# Side-chain swaps in a nanobody against a Rhodospirillales HPt domain-containing protein

The starting design is a 116-residue nanobody with no reliably predicted position on its target, an HPt domain-containing protein from Rhodospirillales. All structures here are modelled, and every statement about binding is a prediction drawn from them, not a measurement.

Target sequence: MPQPPPSPSEPPPANATPCDREILDMEPMLRNFGGPGPTVTMLYALFLENADELSRVLNERLALGDLDGVRLAAHSAAGAARTAGAGRVADLFGSVEEAALRGDAAVMRRDAAALDRALADVKILIARI

Starting design: EVQLVESGGGLVQAGGSLRLFCAASGFSVSSFTMAWLRQAPGKRREWVALINRGGQTSYADSVKDRFTISRDNAKNTVSLQMNSLKPEDTAIYFCARMQYLLFDLWGQGTQVTVSS

This is the structural model for those sequences.
């Protein structure tokens, strides 16, 4: 028998798996372009290419000690990720931007290193549509 | 202040050609990814072609090898050369600027009608 949707009065289990929407919330993109199709596919491909390139640029600037370069790349990528609905990726880029502003090299390195996995999770969800 | 204005649309026979133009004001076309999209009657708006800041181009499968997007930085224009036109290319064609995966600036569109 199919299960009914949970009622609004029932909280989710405390140990529920991470929300796919935190990784990638597709609703605004799908609403803006009338559902899945070639345009949405092209836009997500552009996002992934741009985010990969900005992550590469960010790591190059970090290795050179160019904090303004790190900040600019992270700022651009955070904006693109937020618009794409990739909240976790956007948070990492935002954290790197803030760390670059205050010169916090440890946070910059930690969160820049986390970007590859976060982007891979987005790629997995994009592949399901 | 910022705007895009398309021109060059019209009625053309199948197999014919048209060239669309998009004039930008208030910003440089070389600073953004620029695109052409189209919307046929009763259909969703779909992308047709784009040109990124580095001049690399990309096309929808339905128009590949028939359409060419180009950019003239000195005239601050983007154009779309459309060859071997088919009736299914009939649509309103829009020039758009992309920022952060959004088409945040659009022209009014120009009608292309391809008769058989």
């Amino acid at each position: 028998m199919p299960q009914p949707p949970p009622s609004p009065s029932e909280p989710p289990p405390a140990n529920a798996t991470p929300c796919d929407r935190e990784i990638l919330d597709m609703e605004p993109m799908l609403r803006n372009f009338g559902g899945p199709g070639p345009t949405v596919t092209m836009l997500y491909a552009l996002f992934l290419e741009n985010a990969d390139e900005l992550s590469r640029v960010l790591n190059e600037r970090l290795a050179l000690g160019d904090l303004d370069g790190v900040r600019l790349a992270a700022h651009s990528a955070a904006g693109a990720a937020r618009t794409a609905g990739a909240g976790r990726v956007a948070d990492l880029f935002g954290s790197v931007e803030e760390a670059a502003l205050r010169g916090d090299a440890a946070v910059m390195r930690r969160d820049a290193a986390a970007l590859d996995r976060a982007l891979a999770d987005v790629k997995i969800l994009i592949a399901r549509i | 202040e910022v705007q895009l204005v398309e021109s060059g649309g019209g009625l053309v026979q199948a197999g014919g050609s048209l060239r669309l133009f998009c004039a930008a004001s208030g910003f440089s076309v070389s600073s953004f990814t620029m695109a052409w999209l189209r919307q046929a009657p009763g259909k969703r708006r779909e992308w047709v072609a784009l040109i990124n800041r580095g001049g690399q181009t990309s096309y929808a499968d339905s128009v590949k090898d028939r359409f060419t997007i180009s950019r003239d930085n000195a005239k601050n224009t983007v154009s779309l050369q459309m060859n071997s036109l088919k009736p299914e290319d009939t649509a309103i064609y829009f020039c758009a600027r992309m920022q952060y995966l959004l088409f945040d600036l659009w022209g009014q569109g120009t009608q292309v009608t391809v008769s058989s």

Residues are numbered sequentially along each chain, not by an antibody scheme. Each design makes one swap in the best binder so far, called the reference, and is compared with it.

## Valine in place of Phe103

Phe103 lies in the binder's CDR3 loop and has no assignable contacts in the starting design. Valine here is a predicted loss for binding. The binder still lacks a settled position, so contacts cannot explain the result.

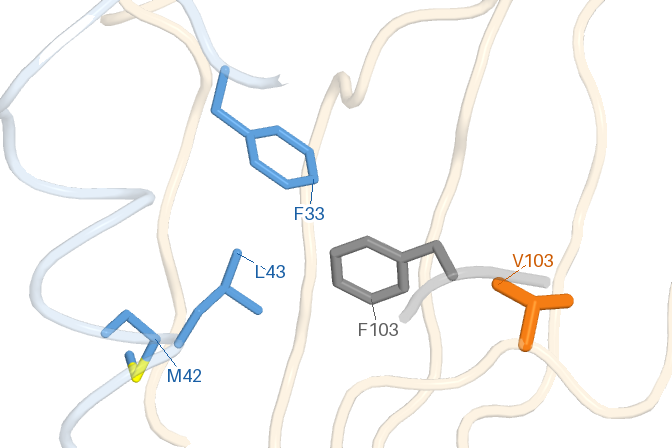
Valine (orange) in place of Phe103 (gray), with target Phe33, Met42 and Leu43 in blue. Each close-up shows one of several predicted models, with close polar atoms joined by dashes; the text goes by what most predictions agree on, which may be fewer bonds.

## Histidine in place of Phe103

Histidine offers a smaller, more polar ring at the same position. The prediction classes this swap as affinity-reducing. Placement remains uncertain, but the result suggests that an aromatic ring alone is not enough.

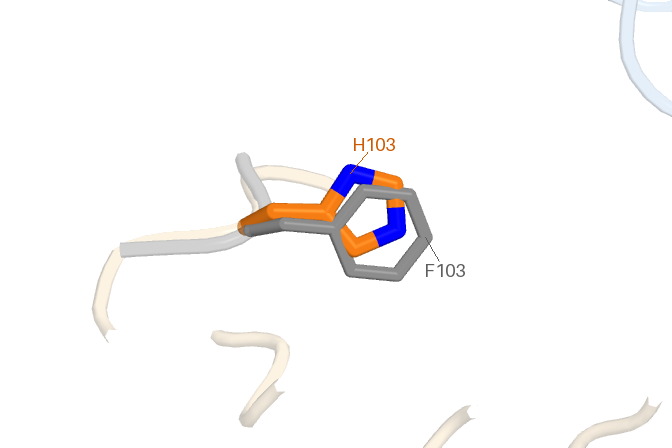
Histidine in place of Phe103, with the old binder laid onto the new pose and no target residue near enough to draw.

## Serine in place of Phe103

Serine exchanges the ring for a small hydroxyl group. Predicted binding goes down. No dependable contacts emerge, although the loss of nonpolar surface is a possible cause.

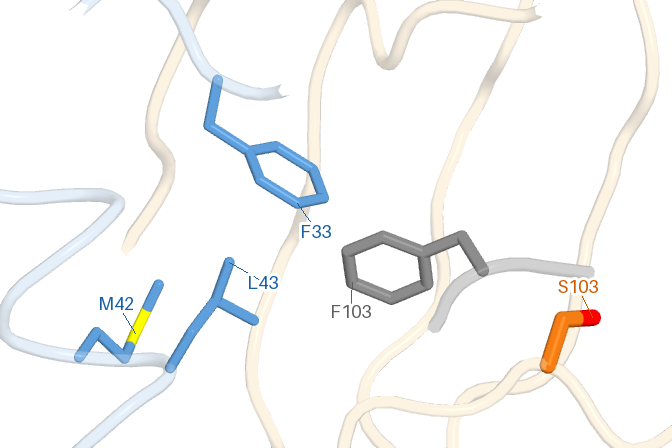
Serine in place of Phe103, with target Phe33, Met42 and Leu43.

## Leucine in place of Phe103

Leucine keeps the position hydrophobic without a ring. It is expected to leave the binder holding the target less tightly, again with no defined pose. Together, these swaps suggest that phenylalanine's size, flatness and hydrophobicity matter in combination, and Phe103 stays.

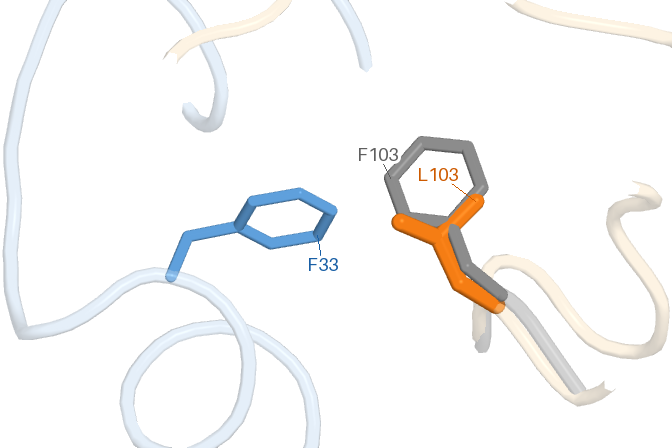
Leucine in place of Phe103, with target Phe33 and the old binder laid onto the new pose.

## Leucine in place of Tyr100

Tyr100, also in CDR3, likewise has no assignable partners. The computed consequence of leucine here is roughly preserved binding. The complex remains too uncertain to interpret, and the starting design is still the reference.

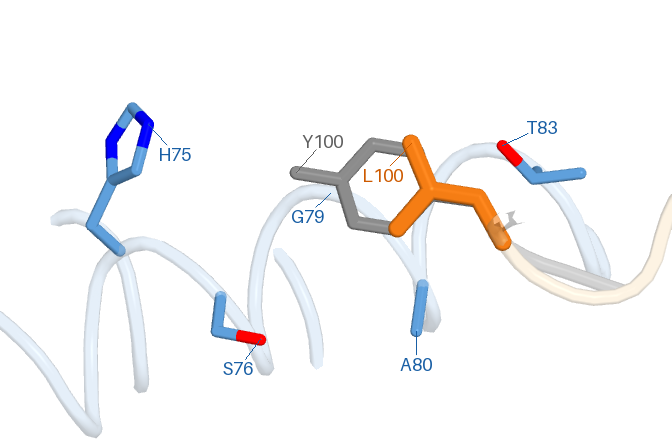
Leucine in place of Tyr100, with target His75, Ser76, Gly79, Ala80 and Thr83.

## Glutamine in place of Leu102

This swap puts a polar amide in place of a CDR3 leucine whose contacts are undefined. With glutamine introduced, predicted affinity rises sharply, and this design becomes the reference. The binder now takes a definite position against the target's helices, yet Gln102 only grazes target Gly79 and Thr83. Such light contact does not explain so large a gain; glutamine may instead favor a loop arrangement that lets its neighbors pack.

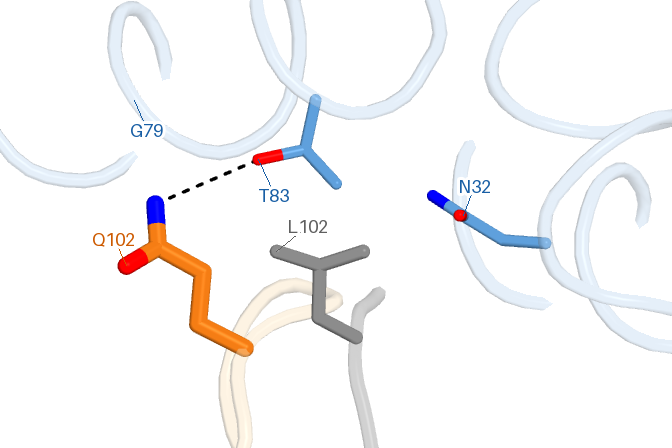
Glutamine in place of Leu102, with target Asn32, Gly79 and Thr83.

## Methionine in place of Tyr100

In the new reference, Tyr100 rests against target Asn50, Leu54 and Ser76. Methionine is a large predicted loss for binding. It keeps Leu54 and reaches target Ala80, while binder Leu101 picks up target Leu43, but both polar partners are lost. Tyrosine's broad ring and hydroxyl probably suit this mixed patch better than a flexible nonpolar chain.

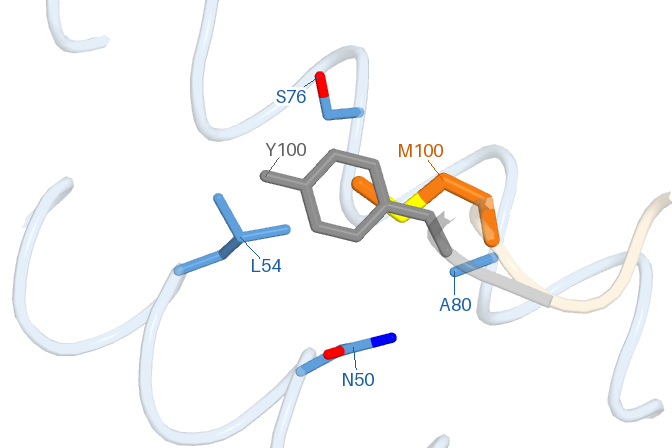
Methionine in place of Tyr100, with target Asn50, Leu54, Ser76 and Ala80.

## Glutamine in place of Leu50

Leu50, in the binder's CDR2, lies against target Met42 and Leu43. Glutamine is modelled as strongly affinity-reducing. The binder no longer has a trustworthy pose, plausibly because an amide is costly to bury against hydrophobic side chains.

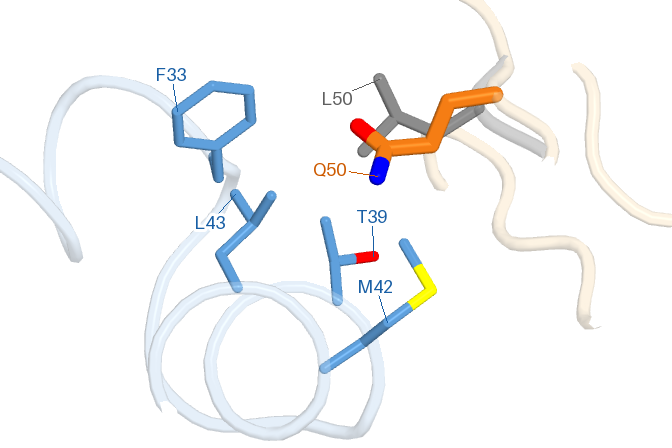
Glutamine in place of Leu50, laid onto the reference pose, with target Phe33, Thr39, Met42 and Leu43.

## Arginine in place of Leu101

Leu101 of CDR3 nestles among target Leu46, Phe47, Thr83 and Ala84. With arginine there, predicted binding goes down steeply. The defined pose disappears, probably because this largely nonpolar pocket cannot accommodate a long, charged side chain.

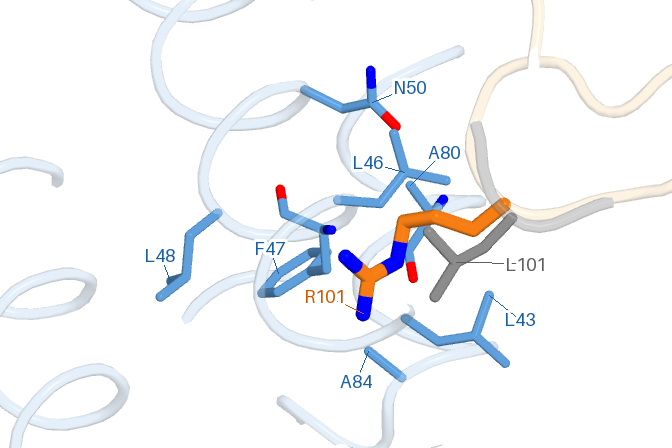
Arginine in place of Leu101, laid onto the reference pose, with target residues including Leu46, Phe47, Ala80 and Ala84.

## Phenylalanine in place of Leu50

This swap enlarges the hydrophobic side chain facing target Met42 and Leu43. The model suggests that it leaves the binder attached less tightly. The ring keeps both partners and adds target Phe33 and Thr39, so wider contact does not ensure a better fit. Taken with the glutamine result, this implies that the site favors leucine's shape as well as its hydrophobicity.

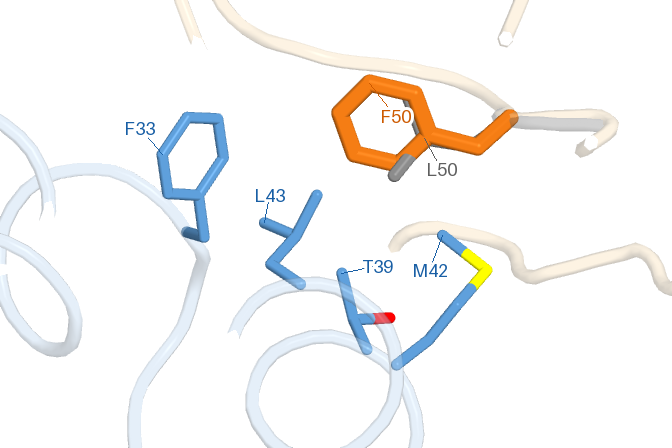
Phenylalanine in place of Leu50, with target Phe33, Thr39, Met42 and Leu43.

## Serine in place of Thr33

Thr33, in the binder's CDR1, only brushes target Leu46. The predicted consequence of serine is weakened binding. The light touch persists, but binder Leu50 loses its contact with target Leu43. Threonine's methyl group may help support the neighboring packing.

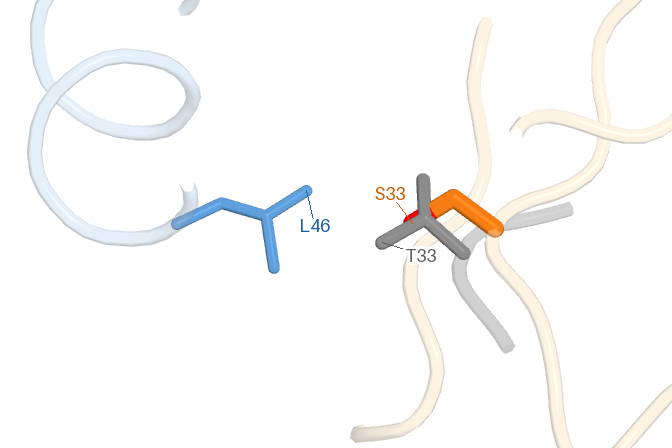
Serine in place of Thr33, with target Leu46.

## Aspartate in place of Thr33

Aspartate brings a negative charge to the same position beside target Leu46. With it introduced, computed affinity falls sharply. Asp33 still skims Leu46, but binder Leu50 and Met98 both lose target Leu43, and the salt bridge from binder Arg53 to target Glu49 breaks. Binder Arg44 also approaches the like-charged target Arg31. A charge beside this nonpolar surface seems to disturb the wider interface, and Thr33 is retained.

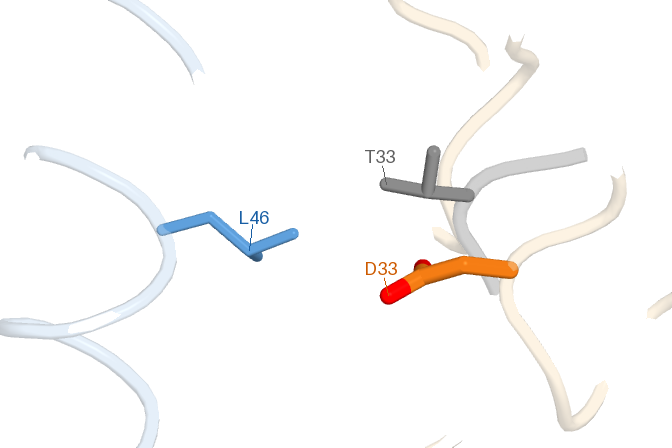
Aspartate in place of Thr33, with target Leu46.

## Glycine in place of Ser58

Ser58 of CDR2 hydrogen-bonds to target Thr39 and sits against both it and target Met42. Glycine is a predicted gain for binding and joins Gln102 in the reference. Gly58 gives up the hydrogen bond and hardly reaches Thr39, while binder Met98 gains contact with target Phe33. Removing the side chain may let the surfaces settle in a way that outweighs the lost bond.

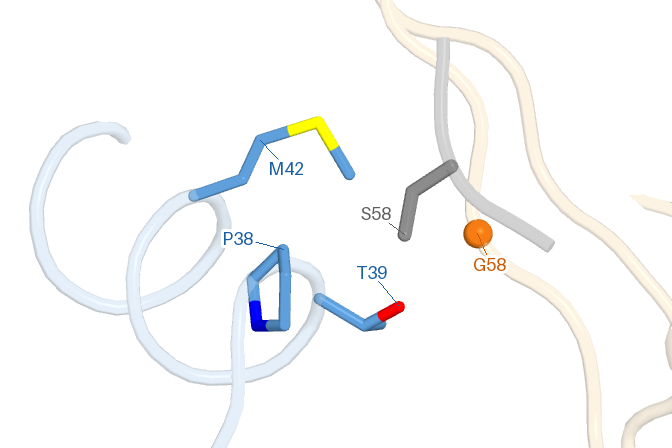
Glycine in place of Ser58, with target Pro38, Thr39 and Met42.

## Leucine in place of Tyr100, alongside Gly58 and Gln102

This swap recurs in a reference where Tyr100 contacts target Asn50, Leu54 and Ser76. Here the prediction is affinity-reducing, so tyrosine stays. Leucine keeps Asn50 and Ser76 and adds target Ala80, but loses Leu54. Like methionine, it fails to span the patch that tyrosine covers. Its earlier neutrality may reflect a binder with no settled interface to disrupt.

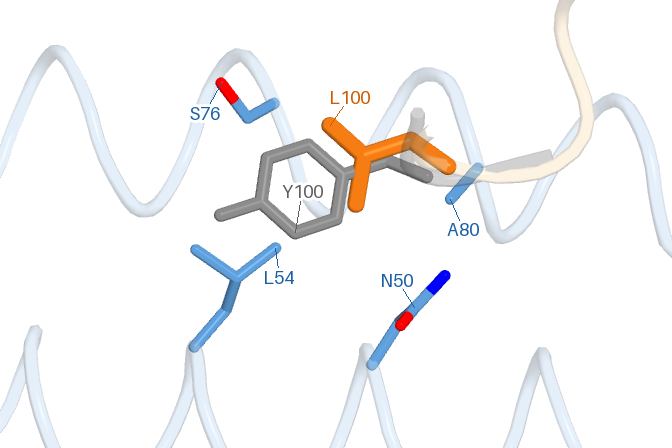
Leucine in place of Tyr100, with target Asn50, Leu54, Ser76 and Ala80.

## Leucine in place of Asn52

Asn52 of CDR2 leans on target Met42. With leucine there, predicted binding goes up, and the swap is kept. Leu52 meets the same methionine, although binder Leu50 loses target Met42 and binder Met98 loses target Leu43. The likely benefit is a better chemical match, with a nonpolar side chain replacing an amide against a nonpolar partner.

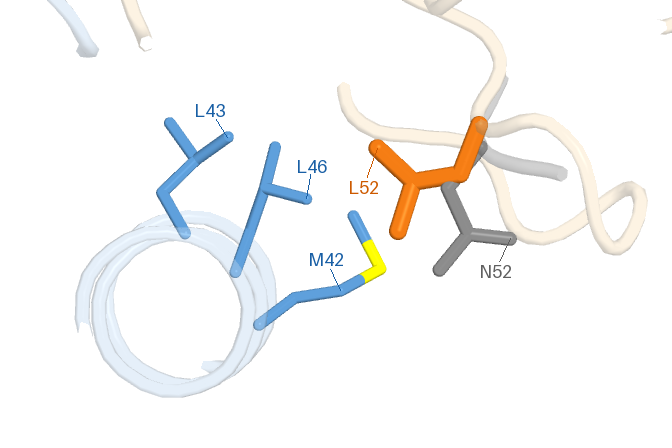
Leucine in place of Asn52, with target Met42, Leu43 and Leu46.

## The design carrying Leu52, Gly58 and Gln102

The best design overall combines glutamine in place of Leu102, glycine in place of Ser58 and leucine in place of Asn52. It has a confidently modelled interface and is predicted to bind far better than the starting design.

Final design: EVQLVESGGGLVQAGGSLRLFCAASGFSVSSFTMAWLRQAPGKRREWVALILRGGQTGYADSVKDRFTISRDNAKNTVSLQMNSLKPEDTAIYFCARMQYLQFDLWGQGTQVTVSS

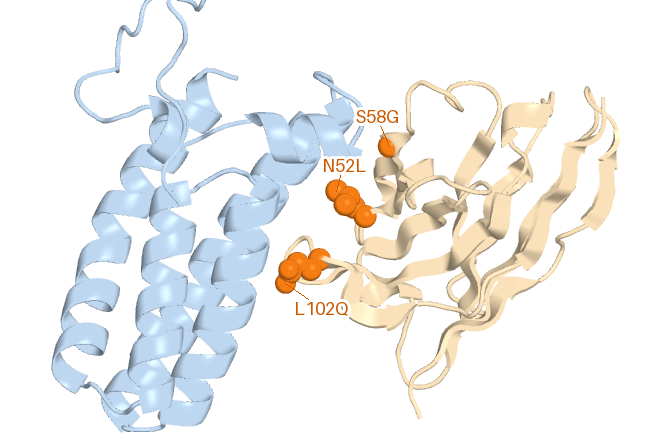
The final complex, with the target in pale blue, the binder in pale orange and the changed side chains as orange spheres.

## What this target wants from a binder

The predictions favor a mostly hydrophobic surface laid against the target's helices. In CDR3, Leu101 packs among target Met29, Leu46, Phe47, Ala80 and Thr83, with a backbone hydrogen bond to Thr83. Aromatic residues are preferred nearby: binder Tyr100 spans target Asn50, Leu54 and Ser76, and binder Phe103 meets target Phe33. Position 102, against target Gly79, does much better with glutamine than with leucine.

In CDR2, the predictions favor leucine at position 50, against target Phe33 and Leu43, and at position 52, against target Met42. Binder Gln56 also contacts Met42, and framework Trp47 covers target Phe33 and Thr39, though neither is varied here. Glycine is preferred at binder position 58 and threonine at 33, despite their scant direct contact.

The models argue against arginine at binder position 101, aspartate or serine at 33, an amide or a bulky ring at 50, and nonaromatic replacements for Tyr100. Every swap tried at Phe103 is also disfavored, although these comparisons all involve a binder without a settled pose.